# Mutations in a minibinder against a DUF86 domain-containing protein

The target is a DUF86 domain-containing protein from Pseudomonadota.

Target sequence: MNKKQLRVPDRIQHMLEAVDNINLDIGNLTEEQFLADGKTQRAVIESIIVIGEAANRIMGLDPTIEQNHQEIWQQLRDAYEMRIVLTHEYFRVDPTIVWTTVKNHIPQLAHLLSRFCSDNYQSGCQ

Starting binder sequence: QKVVISRESYDRLRETMEEGRRAYDESLLEEAEEGSPEYLFYASELENAPEHVDDFIERFFEVEQ

A model of the two together, with the target as the first chain:
Amino acid sequence: MNKKQLRVPDRIQHMLEAVDNINLDIGNLTEEQFLADGKTQRAVIESIIVIGEAANRIMGLDPTIEQNHQEIWQQLRDAYEMRIVLTHEYFRVDPTIVWTTVKNHIPQLAHLLSRFCSDNYQSGCQ
Amino acid sequence: QKVVISRESYDRLRETMEEGRRAYDESLLEEAEEGSPEYLFYASELENAPEHVDDFIERFFEVEQ
């Protein structure tokens, strides 16, 4: 039986790395350019899926985050739900959902993750 | 800023998300040790999936008038 699994800070680091990849992949693309760029869309979708998987694992590892840090908890839940949206084949190809997620949600998530990790886990996140 | 979708897309999204959550959360329950914090969390998520899906959709999507 494998009892070891990644710790919460490890999962946060994976999420932050995926955010960095999103930023690199998007670069200076406008929305119009992104909507026409299937390769970049697919790369960004993969990173968002990684983020959602890690978010769900964090919630399972430390459910007390819900009562002690409600703002980050909501962000973790949203990331998990977005993973579900993006893994369904019919909605995975709607790039406006992906663009909205990147521009309106990912920056706040990354900010809150960095603060949460710094405040609650010494040097485990960087 | 919500993504605008049709009523048909909204109905399919709800169904798809509930199905996807069930399948994924069930797989995580199978991996988790019974009685562990992770097991209890995923079991609760599976039970509450309809409410969580509705809350998410309402915050991220808007149905065409």

All structures and outcomes here are computed predictions, plausible but untested by experiment.

1. The first candidate carries binder mutations F41Y and F56M. F41 rests against target M59, G60 and W73, and F56 against target D78, E81, M82 and V85. Predicted binding is much weaker, and the starting design remains the current lead. The model cannot place this binder reliably, so neither mutation can be singled out.

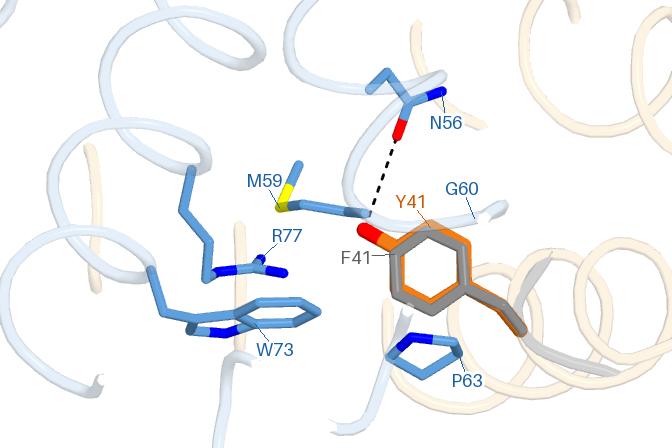
F41Y near target M59, G60 and W73, with the old side chain gray, the new one orange and target residues blue. In every panel, a dashed line is a polar contact in that particular model; the description keeps to bonds found in a majority of the models.

2. V53A and R59Y alter a valine that grazes target E81 and an arginine that forms a salt bridge with target D78. Computed binding goes down. A53 remains peripheral, while Y59 lies against target H105. Losing the charge pair is a plausible cause.

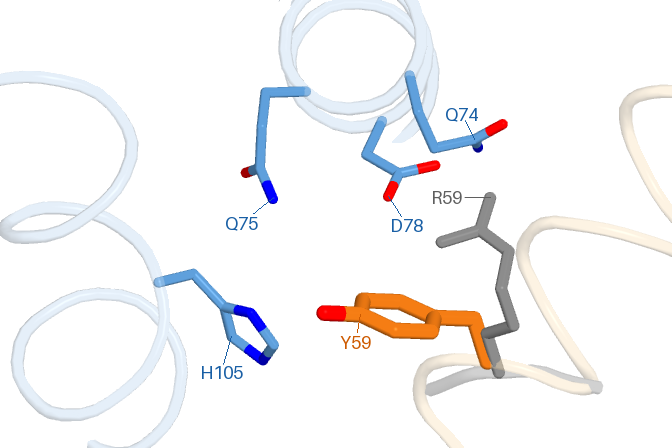
R59Y beside target D78 and H105.

3. Y24F is combined with F56N. Y24 hydrogen-bonds to target E53 and contacts target Y80 and R83, while F56 covers the patch around target M82. The pair is predicted to be very harmful, and no dependable binding mode emerges. Both candidates lacking F56 behave this way, hinting that its ring matters, although each has a second mutation.

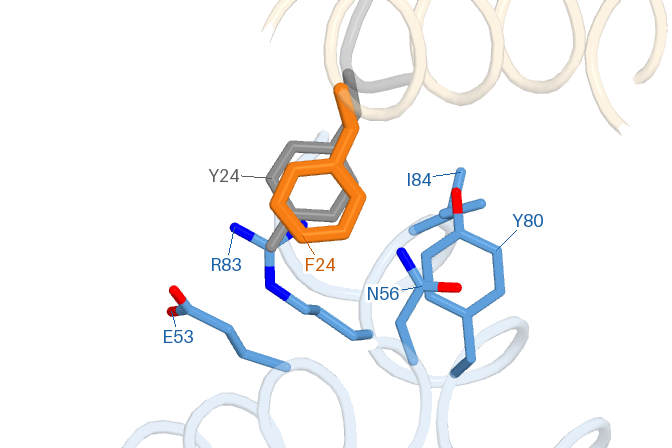
Y24F with target E53, Y80 and R83.

4. V3L and V53L enlarge two valines, the first touching target I97 and T100, the second only brushing target E81. Predicted affinity decreases. The leucines have the same partners as before, so the contacts leave the decline unexplained.

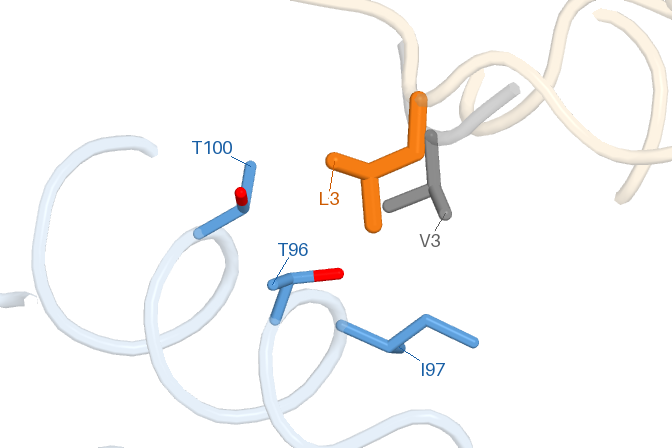
V3L next to target I97 and T100.

5. S9R replaces a first-helix serine that has no lasting contact with the target. Predicted binding is stronger, and this candidate becomes the current lead. R9 lies against target F91 and forms a salt bridge with target D94. Its length and positive charge probably let it engage a loop that serine cannot reach.

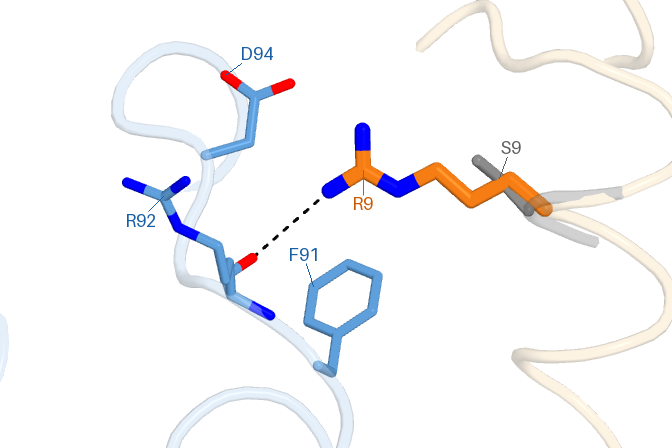
S9R with target F91 and D94.

6. D25Y changes an aspartate that hydrogen-bonds to target Y80. Computed binding goes down sharply. Y25 contacts Y80 and hydrogen-bonds to target N56, but the salt bridge from binder E31 to target R57 disappears, along with contacts from binder R9 and Y42. The bulky ring may disturb how the binder sits.

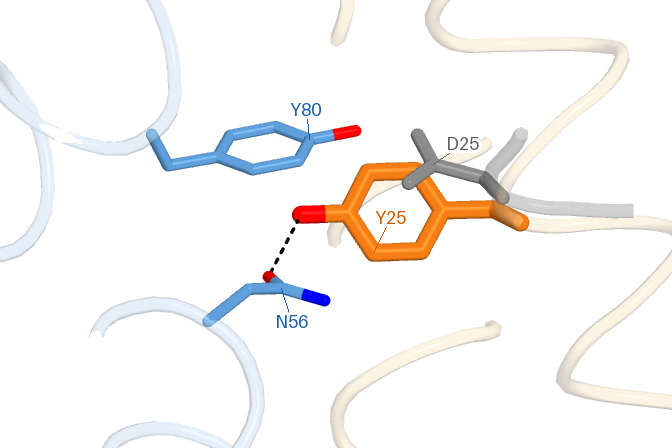
D25Y near target N56 and Y80.

7. R9G and L13F are introduced together. R9 engages target F91 and D94, whereas L13 has no persistent partner in the current lead. Predicted affinity decreases greatly. F13 reaches target V85, but G9 holds nothing. Removing arginine likely forfeits its earlier benefit, and glycine may also loosen the helix.

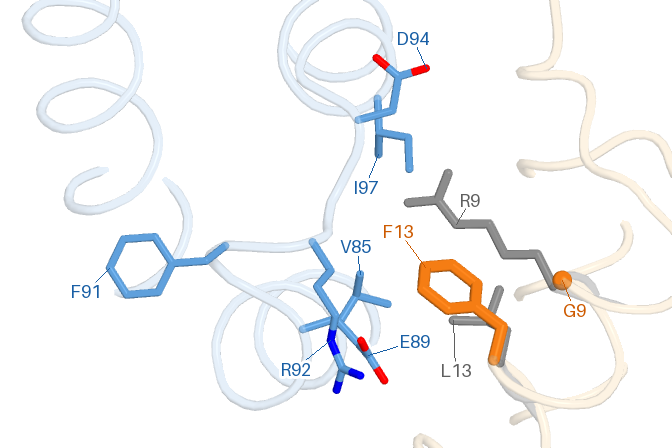
L13F and R9G with target V85, F91 and D94.

8. E31R and R59I act on two salt bridges, from E31 to target R57 and from R59 to target D78. The combination is predicted to be very harmful. R31 finds no stable partner, and I59 only skims target D78 and H105. Both charge pairs are gone, and target R57 may repel the new arginine.

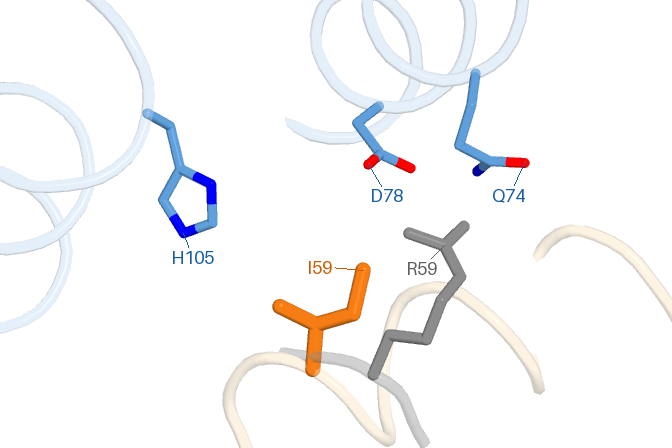
R59I with target D78 and H105.

9. F61L alters a residue in the second strand that leans on target I97. Predicted binding is far weaker. L61 still touches I97, yet binder R9 loses target F91 and D94. The larger ring may help position this end of the binder.

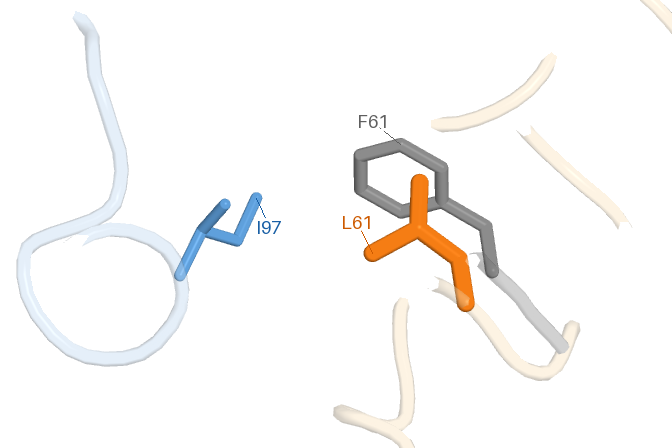
F61L beside target I97.

10. M17V shortens a methionine that spans target E81, I84 and V85. Computed binding goes down. V17 retains only I84, which suggests that a short, branched side chain cannot cover this stretch of target helix.

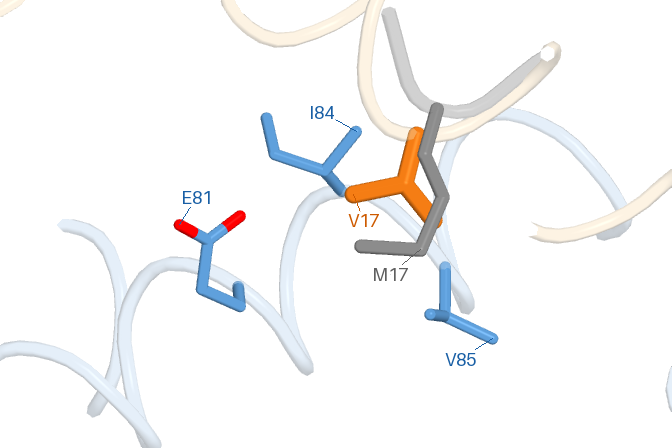
M17V with target E81, I84 and V85.

11. Y24E is paired with P37N. Y24 hydrogen-bonds to target E53 and touches target Y80, while P37 makes no regular contact. Predicted affinity increases greatly, and both mutations enter the current lead. E24 forms a salt bridge with target R83 and contacts target I84, N37 just reaches target G60, and binder R9 gains a salt bridge with target E89. The charge pair with R83 is an attractive explanation, but removing proline from the second helix may also contribute.

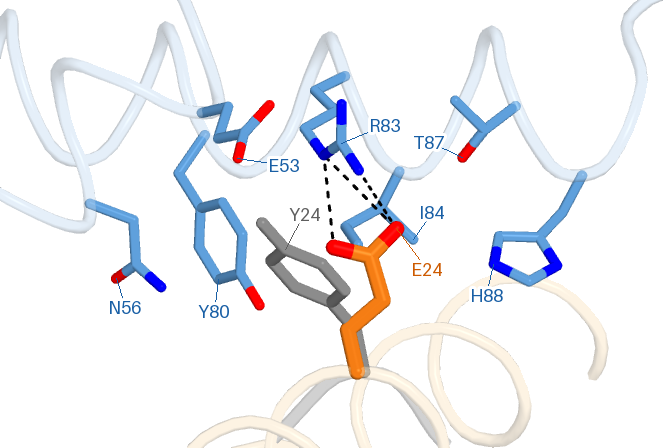
Y24E with target E53, Y80, R83 and I84.

12. D25Y is now tested alongside E24, again replacing a hydrogen-bond partner of target Y80. Predicted binding is weaker. Y25 contacts target N56 and Y80 as before, and several contacts appear elsewhere, though binder R21 loses Y80. Results in both backgrounds suggest that the small, acidic aspartate suits this site better, despite tyrosine's extra contacts.

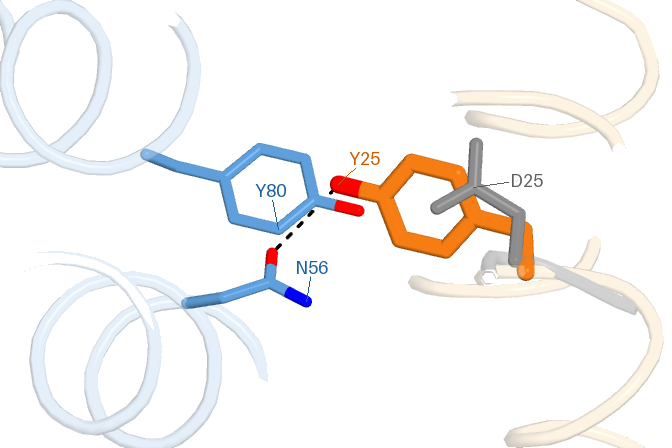
D25Y beside target N56 and Y80.

13. M17V is combined with E38P. M17 lies across target E81, I84 and V85, and E38 touches target G60. Computed binding goes down steeply, and the model finds no trustworthy arrangement of the complex. Valine was unfavorable alone, and proline may add to the cost by distorting the second helix.

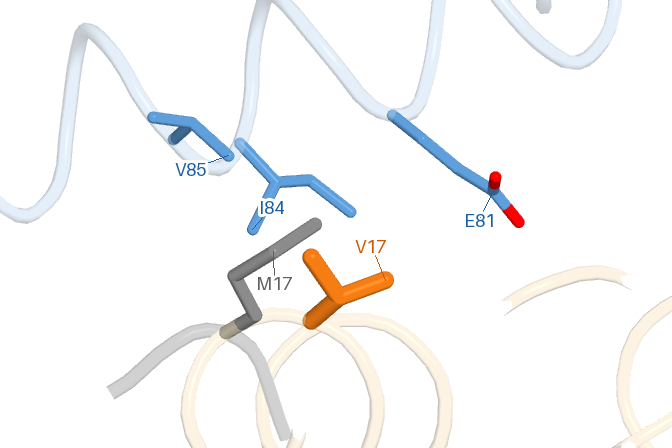
M17V near target E81, I84 and V85.

14. L13Y and A32F enlarge a leucine that touches target V85 and a loop alanine with no consistent partner. The pair is predicted to be helpful and is kept in the current lead. Y13 contacts target V85, E89 and I97 and hydrogen-bonds to E89, which binder R9 releases. F32 only grazes target R57. The tyrosine's ring and hydroxyl are the likelier source of the gain, although neither mutation is tested alone.

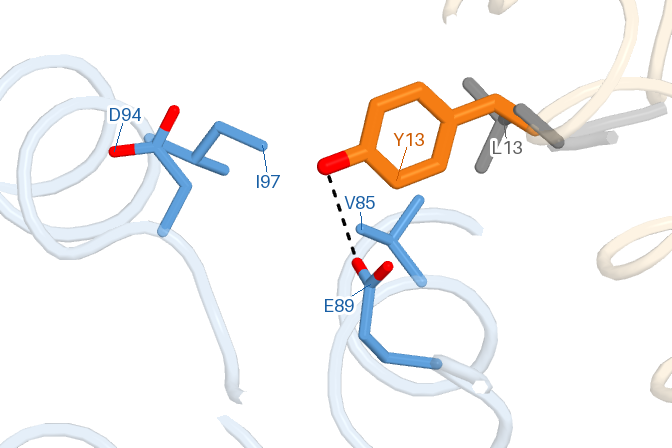
L13Y with target V85, E89 and I97.

15. The next candidate carries R21K and F41H. R21 forms a salt bridge with target E81 and contacts target Y80 and I84, close to the positive target R77. F41 covers target M59, G60, P63 and W73. Predicted affinity decreases markedly. K21 keeps the bridge but loses Y80, while H41 hydrogen-bonds to target N56 but loses P63. Binder H52 also gives up its hydrogen bond to R77. The smaller replacements may fit less snugly, and histidine may be too polar for this patch.

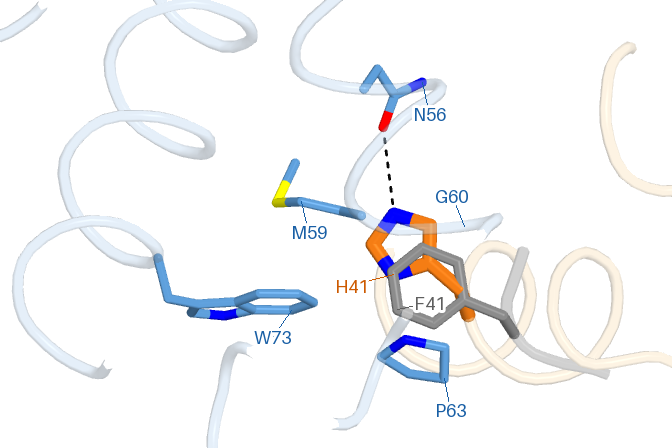
F41H with target N56, M59, G60, P63 and W73.

16. F32K and R59M replace a phenylalanine that skims target R57 and the arginine paired with target D78. Predicted binding is weaker. K32 brings a positive charge near R57, and M59 touches target D78 and H105 without a salt bridge. Repulsion and the lost charge pair could both contribute.

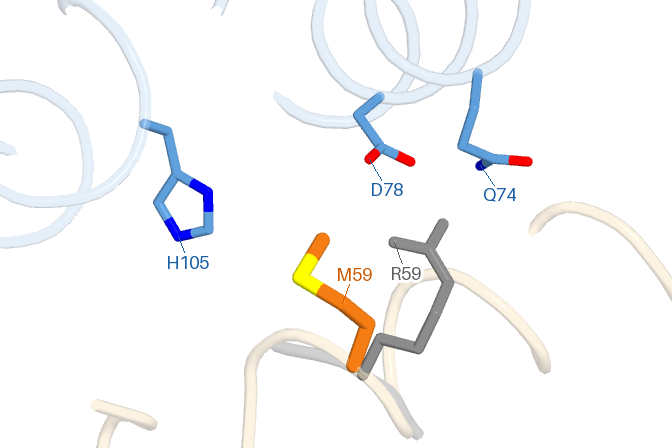
R59M next to target D78 and H105.

17. F60L changes a phenylalanine nestled among target M82, I97, T100 and H105. The mutation is predicted to be harmful. L60 makes only marginal contact with M82 and I97, and binder Y13 loses its hydrogen bond to target E89. Leucine is probably too small to fill this site.

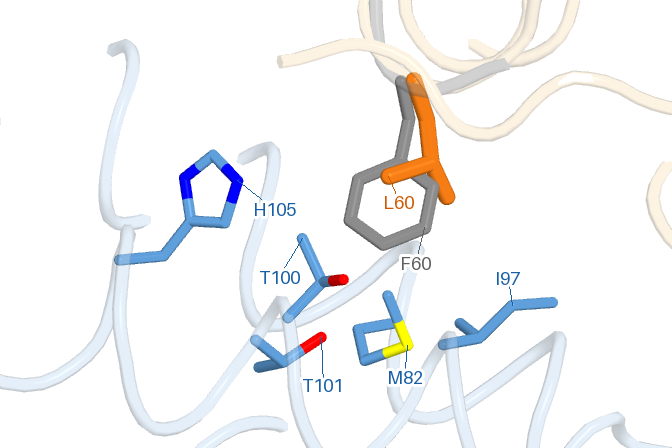
F60L among target M82, I97, T100 and H105.

The best design overall is candidate 14, which carries S9R, L13Y, Y24E, A32F and P37N. Its interface is modelled with confidence, and its predicted binding is much stronger than that of the starting design.

Final binder sequence: QKVVISRERYDRYRETMEEGRRAEDESLLEEFEEGSNEYLFYASELENAPEHVDDFIERFFEVEQ

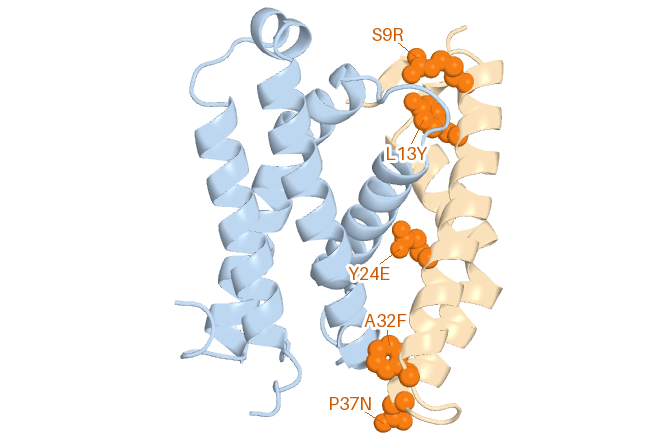
The final complex, with the target pale blue, the binder pale orange and side chains that differ from the start as orange spheres.

Against this target, the predictions favor large hydrophobic side chains supported by complementary charges. Single mutations support binder F60 against target M82 and I97, F61 against I97, and M17 across target E81, I84 and V85. They also support R9 near target D94 and D25 at target Y80.

Evidence from paired mutations is less direct. It favors binder F41 by target W73, F56 by target M82, and Y13 reaching target V85 and E89. It also favors acidic binder residues at 24 and 31, facing target R83 and R57, and arginines at 21 and 59, facing target E81 and D78.

The predictions argue against shrinking the hydrophobic anchors, placing tyrosine at binder position 25, or removing the charge at 59. More tentatively, they disfavor positive residues near target R57 and glycine or proline within the binder's helices.